Fitting a nanobody to a charged enzyme surface

How does a binder settle onto a site where acidic, basic and oily side chains lie close together? Covering oily surface is generally favorable, but burying a charge costs energy unless a partner takes the place of its water. Our target, 2-amino-4-hydroxy-6-hydroxymethyldihydropteridine diphosphokinase from an Armatimonadota bacterium, poses this problem. Every structure here is modeled, and every verdict on binding is computed rather than measured.

The target sequence: MRVERPEEKTRKRCGYLSLGSNQGERRENLRKAVTALGKSGRIVVKRISRVYETAPIGEIAQADFLNLVVEIETQLSARELLAKTRQIEKEAGRVEGPRWGSRVIDIDILLLGAEQVKDEDLTIPHPRMLERAFVMVPLAELEPGLILENERAEMIAARLAKEQRIGAGIPL

The starting nanobody: QVQLVESGGGLVQPGGRLRLSCAASGFVYPNINHQWYRQSPGTERELVAAIDTRGGSTDYGDSVKGRFTISRDNAKTTVYLEMNSLKPEDTATYYCSAEEWRAYYWGRGTQVTVSS

Computed backbone of the complex, before any changes:
Amino acid sequence: MRVERPEEKTRKRCGYLSLGSNQGERRENLRKAVTALGKSGRIVVKRISRVYETAPIGEIAQADFLNLVVEIETQLSARELLAKTRQIEKEAGRVEGPRWGSRVIDIDILLLGAEQVKDEDLTIPHPRMLERAFVMVPLAELEPGLILENERAEMIAARLAKEQRIGAGIPL
Amino acid sequence: QVQLVESGGGLVQPGGRLRLSCAASGFVYPNINHQWYRQSPGTERELVAAIDTRGGSTDYGDSVKGRFTISRDNAKTTVYLEMNSLKPEDTATYYCSAEEWRAYYWGRGTQVTVSS
């Protein structure tokens, strides 16, 4: 007898996650989060971008973020992946409640295969990704030829890097 | 473009109550953290309350714990500050803030005056 499975769970898909940290030992926080992703048994970490330091966008002075993008391969559904990233965020650090946006670790789903998701708490592709150098620069490092809204990722990243302060990439 | 608009401030007697609202537009919910800050003339801006939509956690400044409550209605994209047992030292301009995916924004503020 064959057990029928949800269609989302029968195929491995390539995905991209954005990781950020602006609290504590930021680089080590990123390293721990990447390790936790790989230890899940459900997610294969394929590639990791360099780490980019950025000023927060907007008017409030906050600590600078360290950011990277991870390429993953997974059979998890979009909802299961979200649940896993939230679990990692919770376990990686204190959830004392950032009083004003400080994060031990912040993990966001950018892309998951060809998924188009628009739920109250989950949108894929990520709705802000094309507007943020801290995402597009590391993503374009991994996939310079990726087409997003009819434009190559490397072109989008180059444009955003002229407008938004972003440091040189350093190895994780 | 994003915008935060505070309302509900005013003049109130000590011991009174007020409810501030912050209408947010142009943001993609629910992954928005919100805070209330306040500032009196000649002082630095002080955190009053924070709410994290991801975990539903809240935090408060020591001087307002037990008297103020932050809440949010994601369907209305609105953040509230319920202020009870108001004291003259709560007199300040109150600012709503938002954090959207590592970007931070302020509203223009609303004045609260507590005077006998």
């Amino acid at each position: 007898m064959r057990v029928e499975r949800p269609e989302e769970k029968t195929r491995k898909r390539c995905g991209y996650l954005s990781l950020g940290s602006n609290q504590g030992e930021r680089r080590e926080n990123l390293r721990k989060a990447v390790t936790a992703l790989g230890k899940s048994g459900r997610i294969v970490v394929k590639r990791i971008s360099r780490v980019y330091e950025t000023a927060p966008i907007g008017e409030i002075a906050q600590a600078d973020f360290l950011n990277l993008v991870v390429e993953i391969e997974t059979q998890l559904s979009a909802r299961e992946l979200l649940a896993k990233t939230r679990q990692i965020e919770k376990e990686a650090g204190r959830v004392e409640g950032p009083r004003w946006g400080s994060r031990v670790i912040d993990i966001d789903i950018l892309l998951l295969g060809a998924e188009q998701v628009k739920d109250e708490d989950l949108t894929i592709p990520h709705p802000r990704m094309l507007e943020r150098a801290f995402v597009m620069v590391p993503l374009a490092e991994l996939e310079p030829g990726l087409i997003l809204e009819n434009e190559r990722a490397e072109m989008i990243a180059a444009r955003l890097a002229k407008e938004q302060r972003i440091g040189a990439g350093i190895p994780l | 473009q994003v915008q935060l608009v505070e309302s509900g401030g005013g003049l109130v007697q000590p011991g009174g109550r007020l409810r501030l609202s912050c209408a947010a537009s142009g943001f993609v919910y629910p992954n928005i953290n919100h805070q209330w800050y306040r500032q009196s003339p000649g002082t630095e801006r002080e955190l009053v309350a924070a709410i994290d939509t991801r975990g539903g956690s809240t935090d408060y400044g020591d001087s307002v714990k037990g008297r103020f409550t932050i809440s949010r209605d994601n369907a209305k994209t609105t953040v509230y500050l319920e202020m009870n047992s108001l004291k003259p030292e709560d007199t300040a301009t109150y600012y709503c803030s938002a954090e959207e995916w590592r970007a931070y924004y302020w509203g223009r503020g609303t004045q609260v005056t507590v005077s006998s």

Numbering runs sequentially along each chain, without an antibody scheme.

Binder W101, in the CDR3 loop, hydrogen-bonds to target D108 and lies against a pocket including L110, H126, M129 and F134. Would W101→L compromise the binder's hold? Unlikely; the predicted hold tightens, and this becomes the running best. Leucine gives up that bond and target L110 and M129, but the pose shifts and its backbone bonds to target R132. A smaller hydrophobic group may seat the loop better.

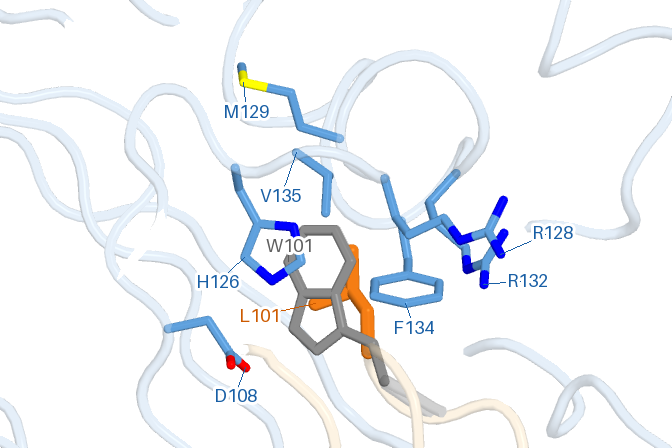
W101→L is shown with target D108, H126, R132 and F134, with the old side chain gray, the new one orange and target residues blue. Dashes in these pictures mark polar contacts in a single prediction; only those that persist from model to model count as bonds in the text.

Binder L101 touches target D108, F134 and V135, among others. Does L101→Y improve on the running best? No, predicted binding declines. Tyrosine loses those contacts and meets target P127 in a shifted pose, suggesting that its ring fits the pocket less well.

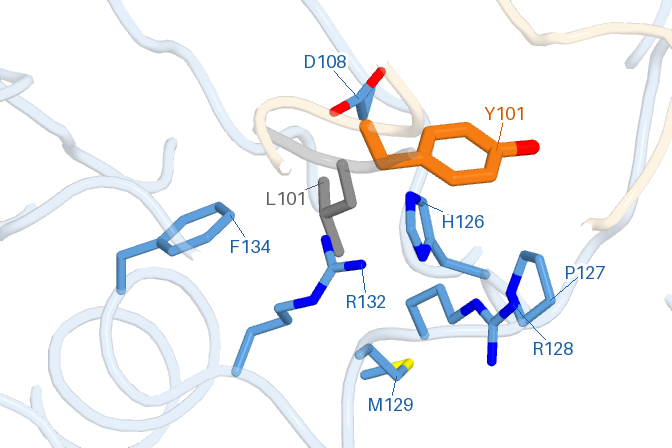
L101→Y is shown with target D108, H126, P127 and R128.

Binder A103 rests against target I57. Does A103→V make a better binder? No, the prediction is about the same, so alanine stays. Valine adds target R132 and F134, but the pose moves and contacts are traded elsewhere, perhaps canceling any benefit.

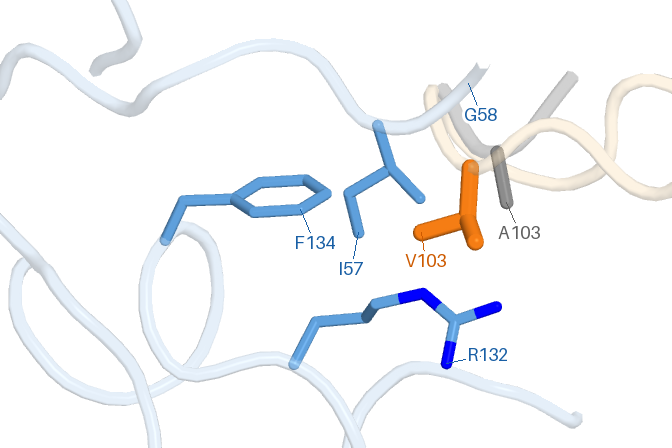
A103→V appears beside target I57, R132 and F134.

Binder F27 grazes target R128, while binder R102 forms a salt bridge with target D108, hydrogen-bonds to S18 and N67, and lies against F65 and F134. Would F27→E with R102→L weaken the hold? Yes, the predicted loss is large, and no reliable pose emerges. Losing arginine's network is a plausible cause, though this pair cannot isolate it.

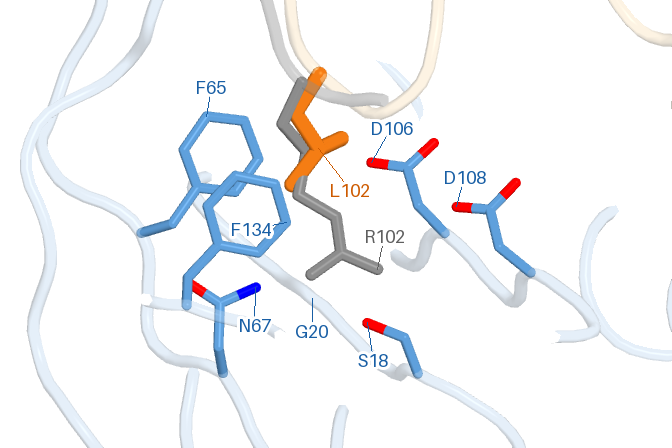
R102→L appears with target S18, N67, D106 and D108.

Binder N33 only brushes target R103. Does the N33→Q mutant bind better than the running best? No, computed binding falls. The longer amide hydrogen-bonds to target R103, but binder L101 loses its backbone bond to target R132. A new bond may cost more than it earns.

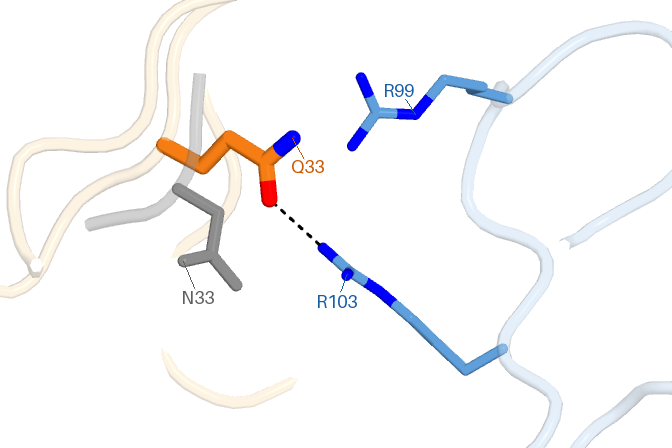
N33→Q is drawn with target R99 and R103.

Binder E100 pairs its charge with target R128 and bonds through its backbone to R132, while binder N33 still brushes target R103. Do N33→D and E100→Y make a better binder? No, a far worse one is predicted, with no dependable pose. The lost charge pair may matter, but either replacement could be responsible.

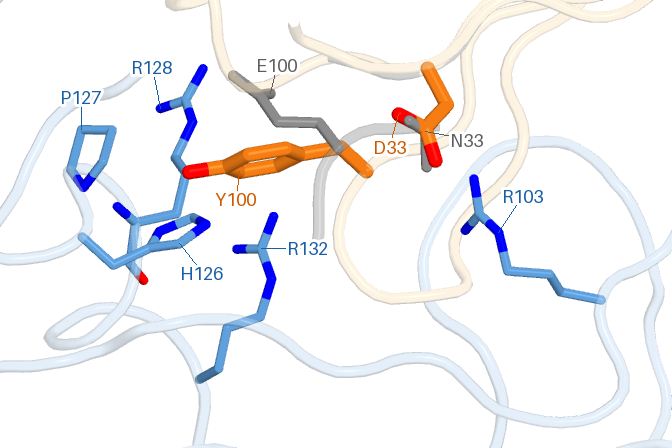
E100→Y and N33→D are laid onto the earlier design's pose, with target R103, R128 and R132.

Binder Y29 skims target T123, and binder G55 has no lasting contact. Would Y29→A with G55→D loosen the hold? Unlikely; it is predicted to tighten, and both replacements join L101 in the running best. Alanine lightly touches target H126, P127 and R128, aspartate finds no steady partner, and binder V28 now rests on target R128. Removing the ring may let CDR1 settle, though neither replacement can claim the credit alone.

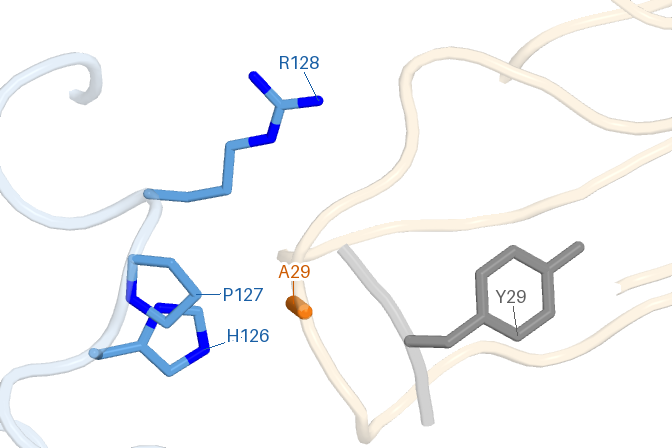
Y29→A is shown with target H126, P127 and R128, with the old binder laid onto the new pose.

Binder Y105 makes only glancing contact with target R132. Does Y105→S improve binding over the running best? No, modeled binding declines. Serine has no steady contact, and binder G26 loses its backbone bond to target R128. Perhaps the ring helps position the loops.

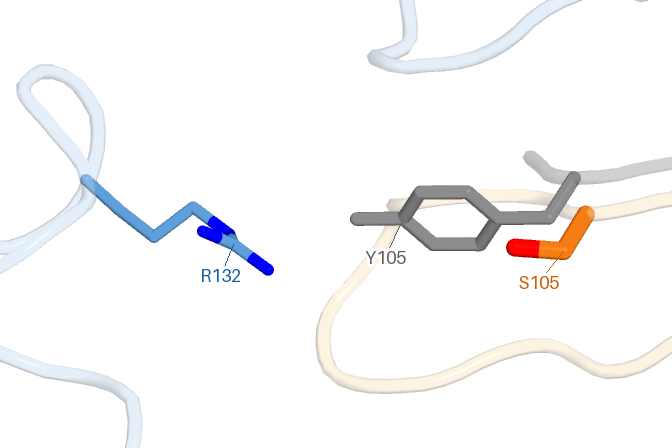
Y105→S is drawn with target R132.

Binder D59 leans on target W100, and binder E99 sits near the like charge of target D106. Do D59→L and E99→N make a better binder? No, the prediction is far worse. Leucine touches target E96 instead, asparagine has no steady partner, and binder L101 loses its bond to target R132. Any relief from repulsion seems outweighed, though we cannot separate the replacements.

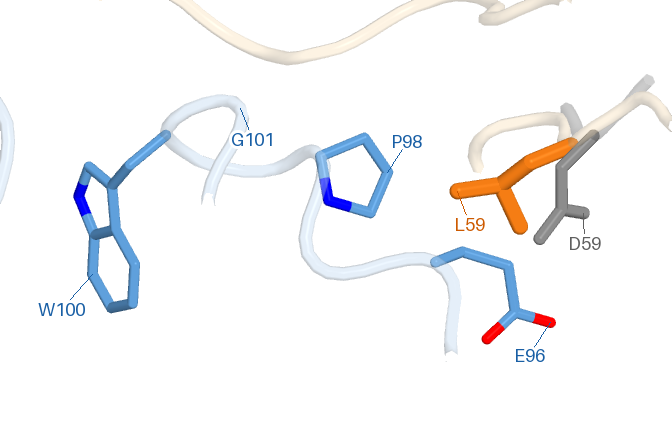
D59→L appears with target E96, P98 and W100.

Binder L101 occupies the pocket by target H126 and F134, and binder R102 bonds to target S18, N67 and D108. Would L101→W with R102→Y compromise the hold? Yes, it is expected to weaken. Tryptophan recovers its earlier contacts, while tyrosine hydrogen-bonds to target D106 but lacks those arginine bonds. Tryptophan has already trailed leucine, so tyrosine need not explain the whole loss.

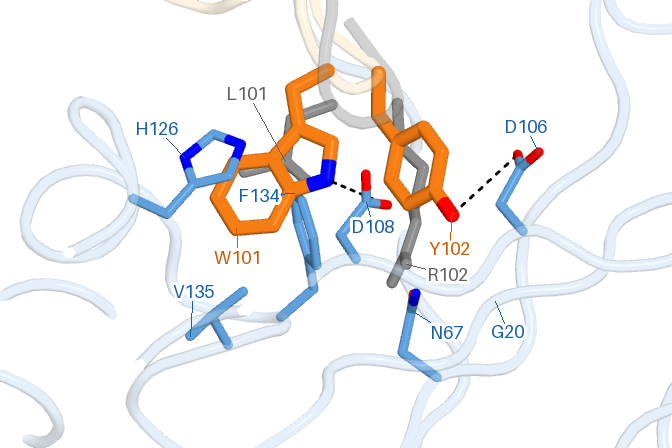
L101→W and R102→Y are shown with target N67, D106, D108 and F134.

Binder F27 scarcely reaches target R128. Compared with the running best, does F27→H improve binding? No, predicted binding drops. Histidine touches just as lightly, but binder G26 and V28 lose their contacts with target R128, and V28 also leaves target P127. Phenylalanine may support the shape of CDR1.

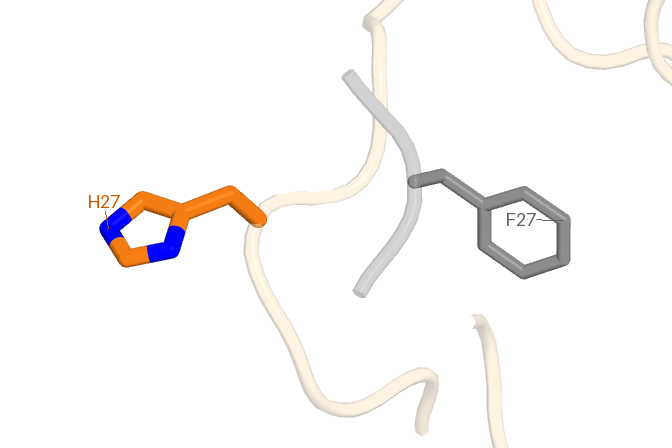
F27→H is shown with the old binder laid onto the new pose and no target residue near enough to draw.

Consider binder R102 again, with its salt bridge to target D108 and hydrogen bonds to S18 and N67. Does R102→T alone make a better binder? No, a much worse one is predicted, without a trustworthy pose. This mutant isolates the position: short, neutral threonine presumably cannot supply arginine's reach or charge.

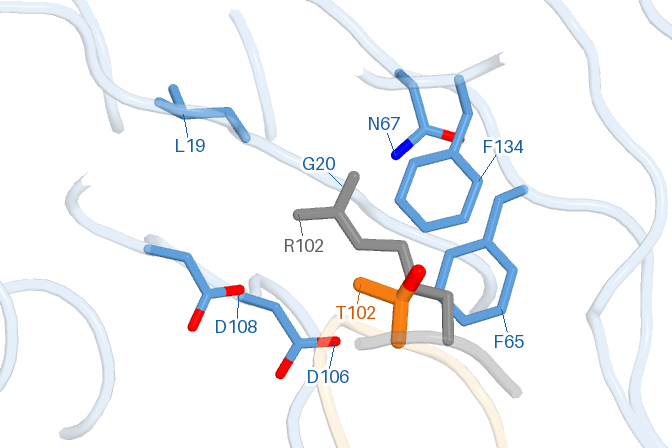
R102→T appears with target F65, N67, D106 and D108.

Binder S57 has no steady partner, binder R102 holds its network around target D108, and binder Y105 grazes target R132. Would S57→R, R102→H and Y105→D together weaken the hold? Yes, severely in the prediction, and the pose is uncertain. Histidine is shorter than arginine and mostly neutral, which could explain this, but the other replacements may contribute.

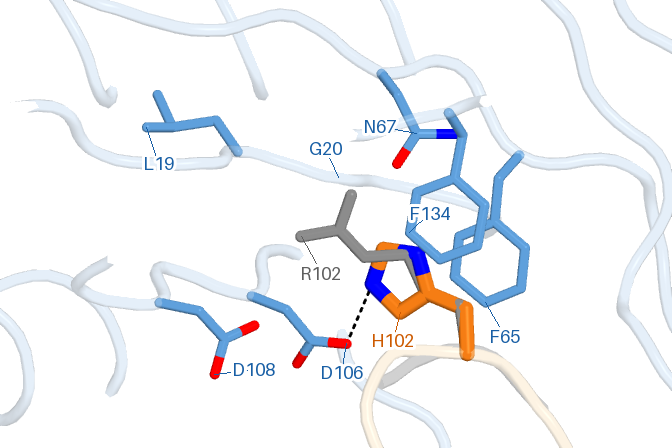
R102→H is drawn with target F65, N67, D108 and F134.

Binder L101 nestles among target D108, H126, R128, R132 and F134. Does L101→G improve on the running best? No, computed binding falls sharply, and no convincing pose is found. Glycine probably leaves the pocket empty and the loop more flexible, so trimming this side chain has a limit.

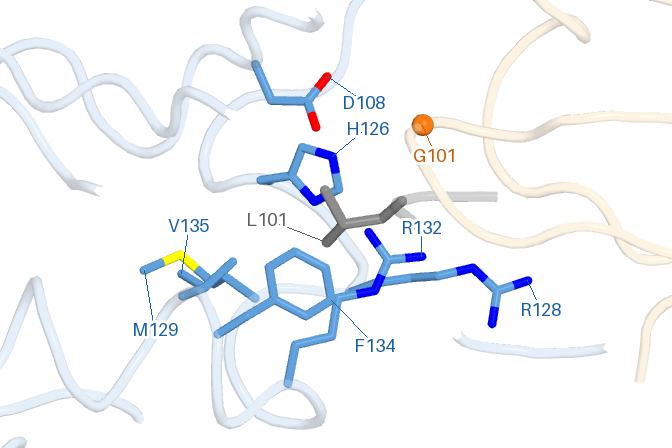
L101→G is shown with target D108, H126, R132 and F134.

Binder A103 still touches only target I57. Does A103→Y make a better binder? Yes, it is predicted to, and tyrosine enters the running best. It keeps target I57 and adds R132, while binder D55 gains a salt bridge to target R94 and binder R54 parts from the like-charged target R86. Valine also reaches target R132 without a gain, so the benefit may lie in the ring or in those distant adjustments.

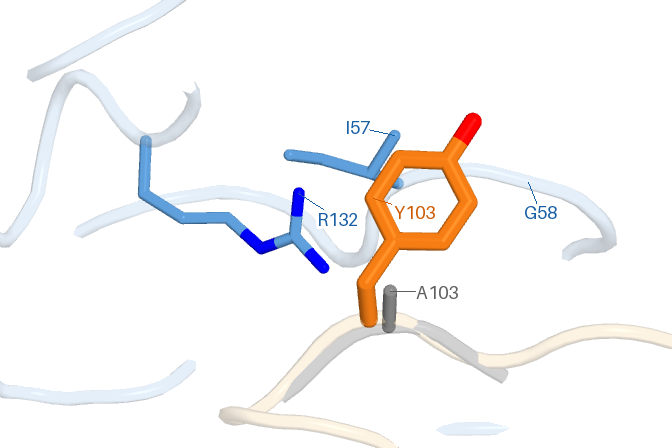
A103→Y appears beside target I57, G58 and R132.

Binder F27 brushes target R128, and binder L101 fills its pocket with its backbone bonded to target R132. Would F27→D with L101→F compromise the hold? Yes, the modeled hold weakens greatly. Aspartate pairs with target R128 but approaches the acidic E131, and binder G26 and V28 lose their contacts. Phenylalanine keeps the pocket contacts but loses the backbone bond. Either disturbance could account for the decline.

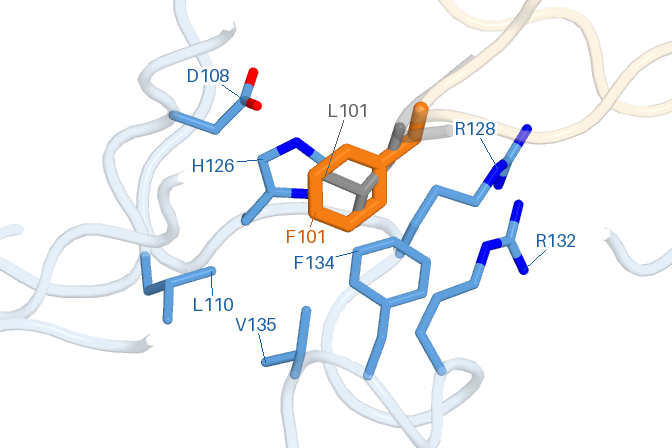
L101→F is drawn with target D108, H126, R132 and F134.

Binder V28 lies against target P127 and R128, binder R54 pairs with target E89 and D108 near the like-charged R103, and binder Y104 touches target Q62 and F65. Do V28→K, R54→Y and Y104→R improve on the running best? Yes, predicted binding improves, and all are kept. Lysine retains valine's contacts and adds a salt bridge to target E131, despite the nearby positive R128. Tyrosine settles on target L82 and R86, while the new arginine only skims target I57 and Q62. The new charge pair and packing may outweigh the salt bridges lost from CDR2, but the individual contributions are unknown.

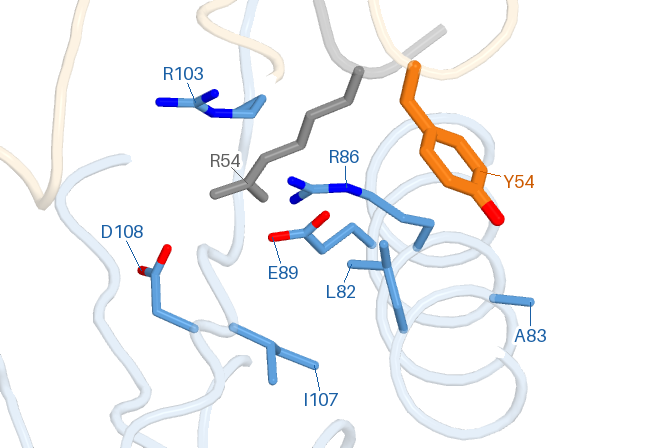
R54→Y appears with target L82, R86, E89 and R103.

This mutant is the overall best and is predicted to bind far better than the start, with a confidently modeled interface. It carries V28→K, Y29→A, R54→Y, G55→D, W101→L, A103→Y and Y104→R.

Its sequence: QVQLVESGGGLVQPGGRLRLSCAASGFKAPNINHQWYRQSPGTERELVAAIDTYDGSTDYGDSVKGRFTISRDNAKTTVYLEMNSLKPEDTATYYCSAEELRYRYWGRGTQVTVSS

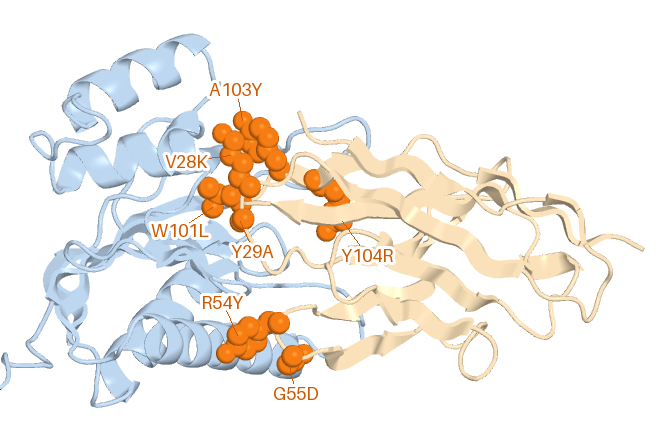
The whole final complex shows the target in pale blue and the binder in pale orange, with side chains that differ from the start as orange spheres.

So what does this target want? The predictions favor an interface centered on CDR3. Binder position 102 suits arginine, long and positive enough to reach target D108 while bonding to S18 and N67. Binder position 101 suits a medium, nonaromatic hydrophobic side chain, with leucine ahead of tryptophan, tyrosine and glycine. At binder position 103, tyrosine against target I57 and R132 is preferred to alanine.

Around that center, the predictions favor keeping binder F27, N33 and Y105, however light their contacts. With less certainty, because the evidence comes from combined replacements, they favor binder E100 opposite target R128, binder K28 opposite target E131, binder Y54 on target L82 and R86, and binder A29 together with D55. They disfavor replacing arginine at binder position 102, emptying or crowding the pocket around position 101, and disturbing the backbone bonds from binder G26 to target R128 and from binder L101 to target R132.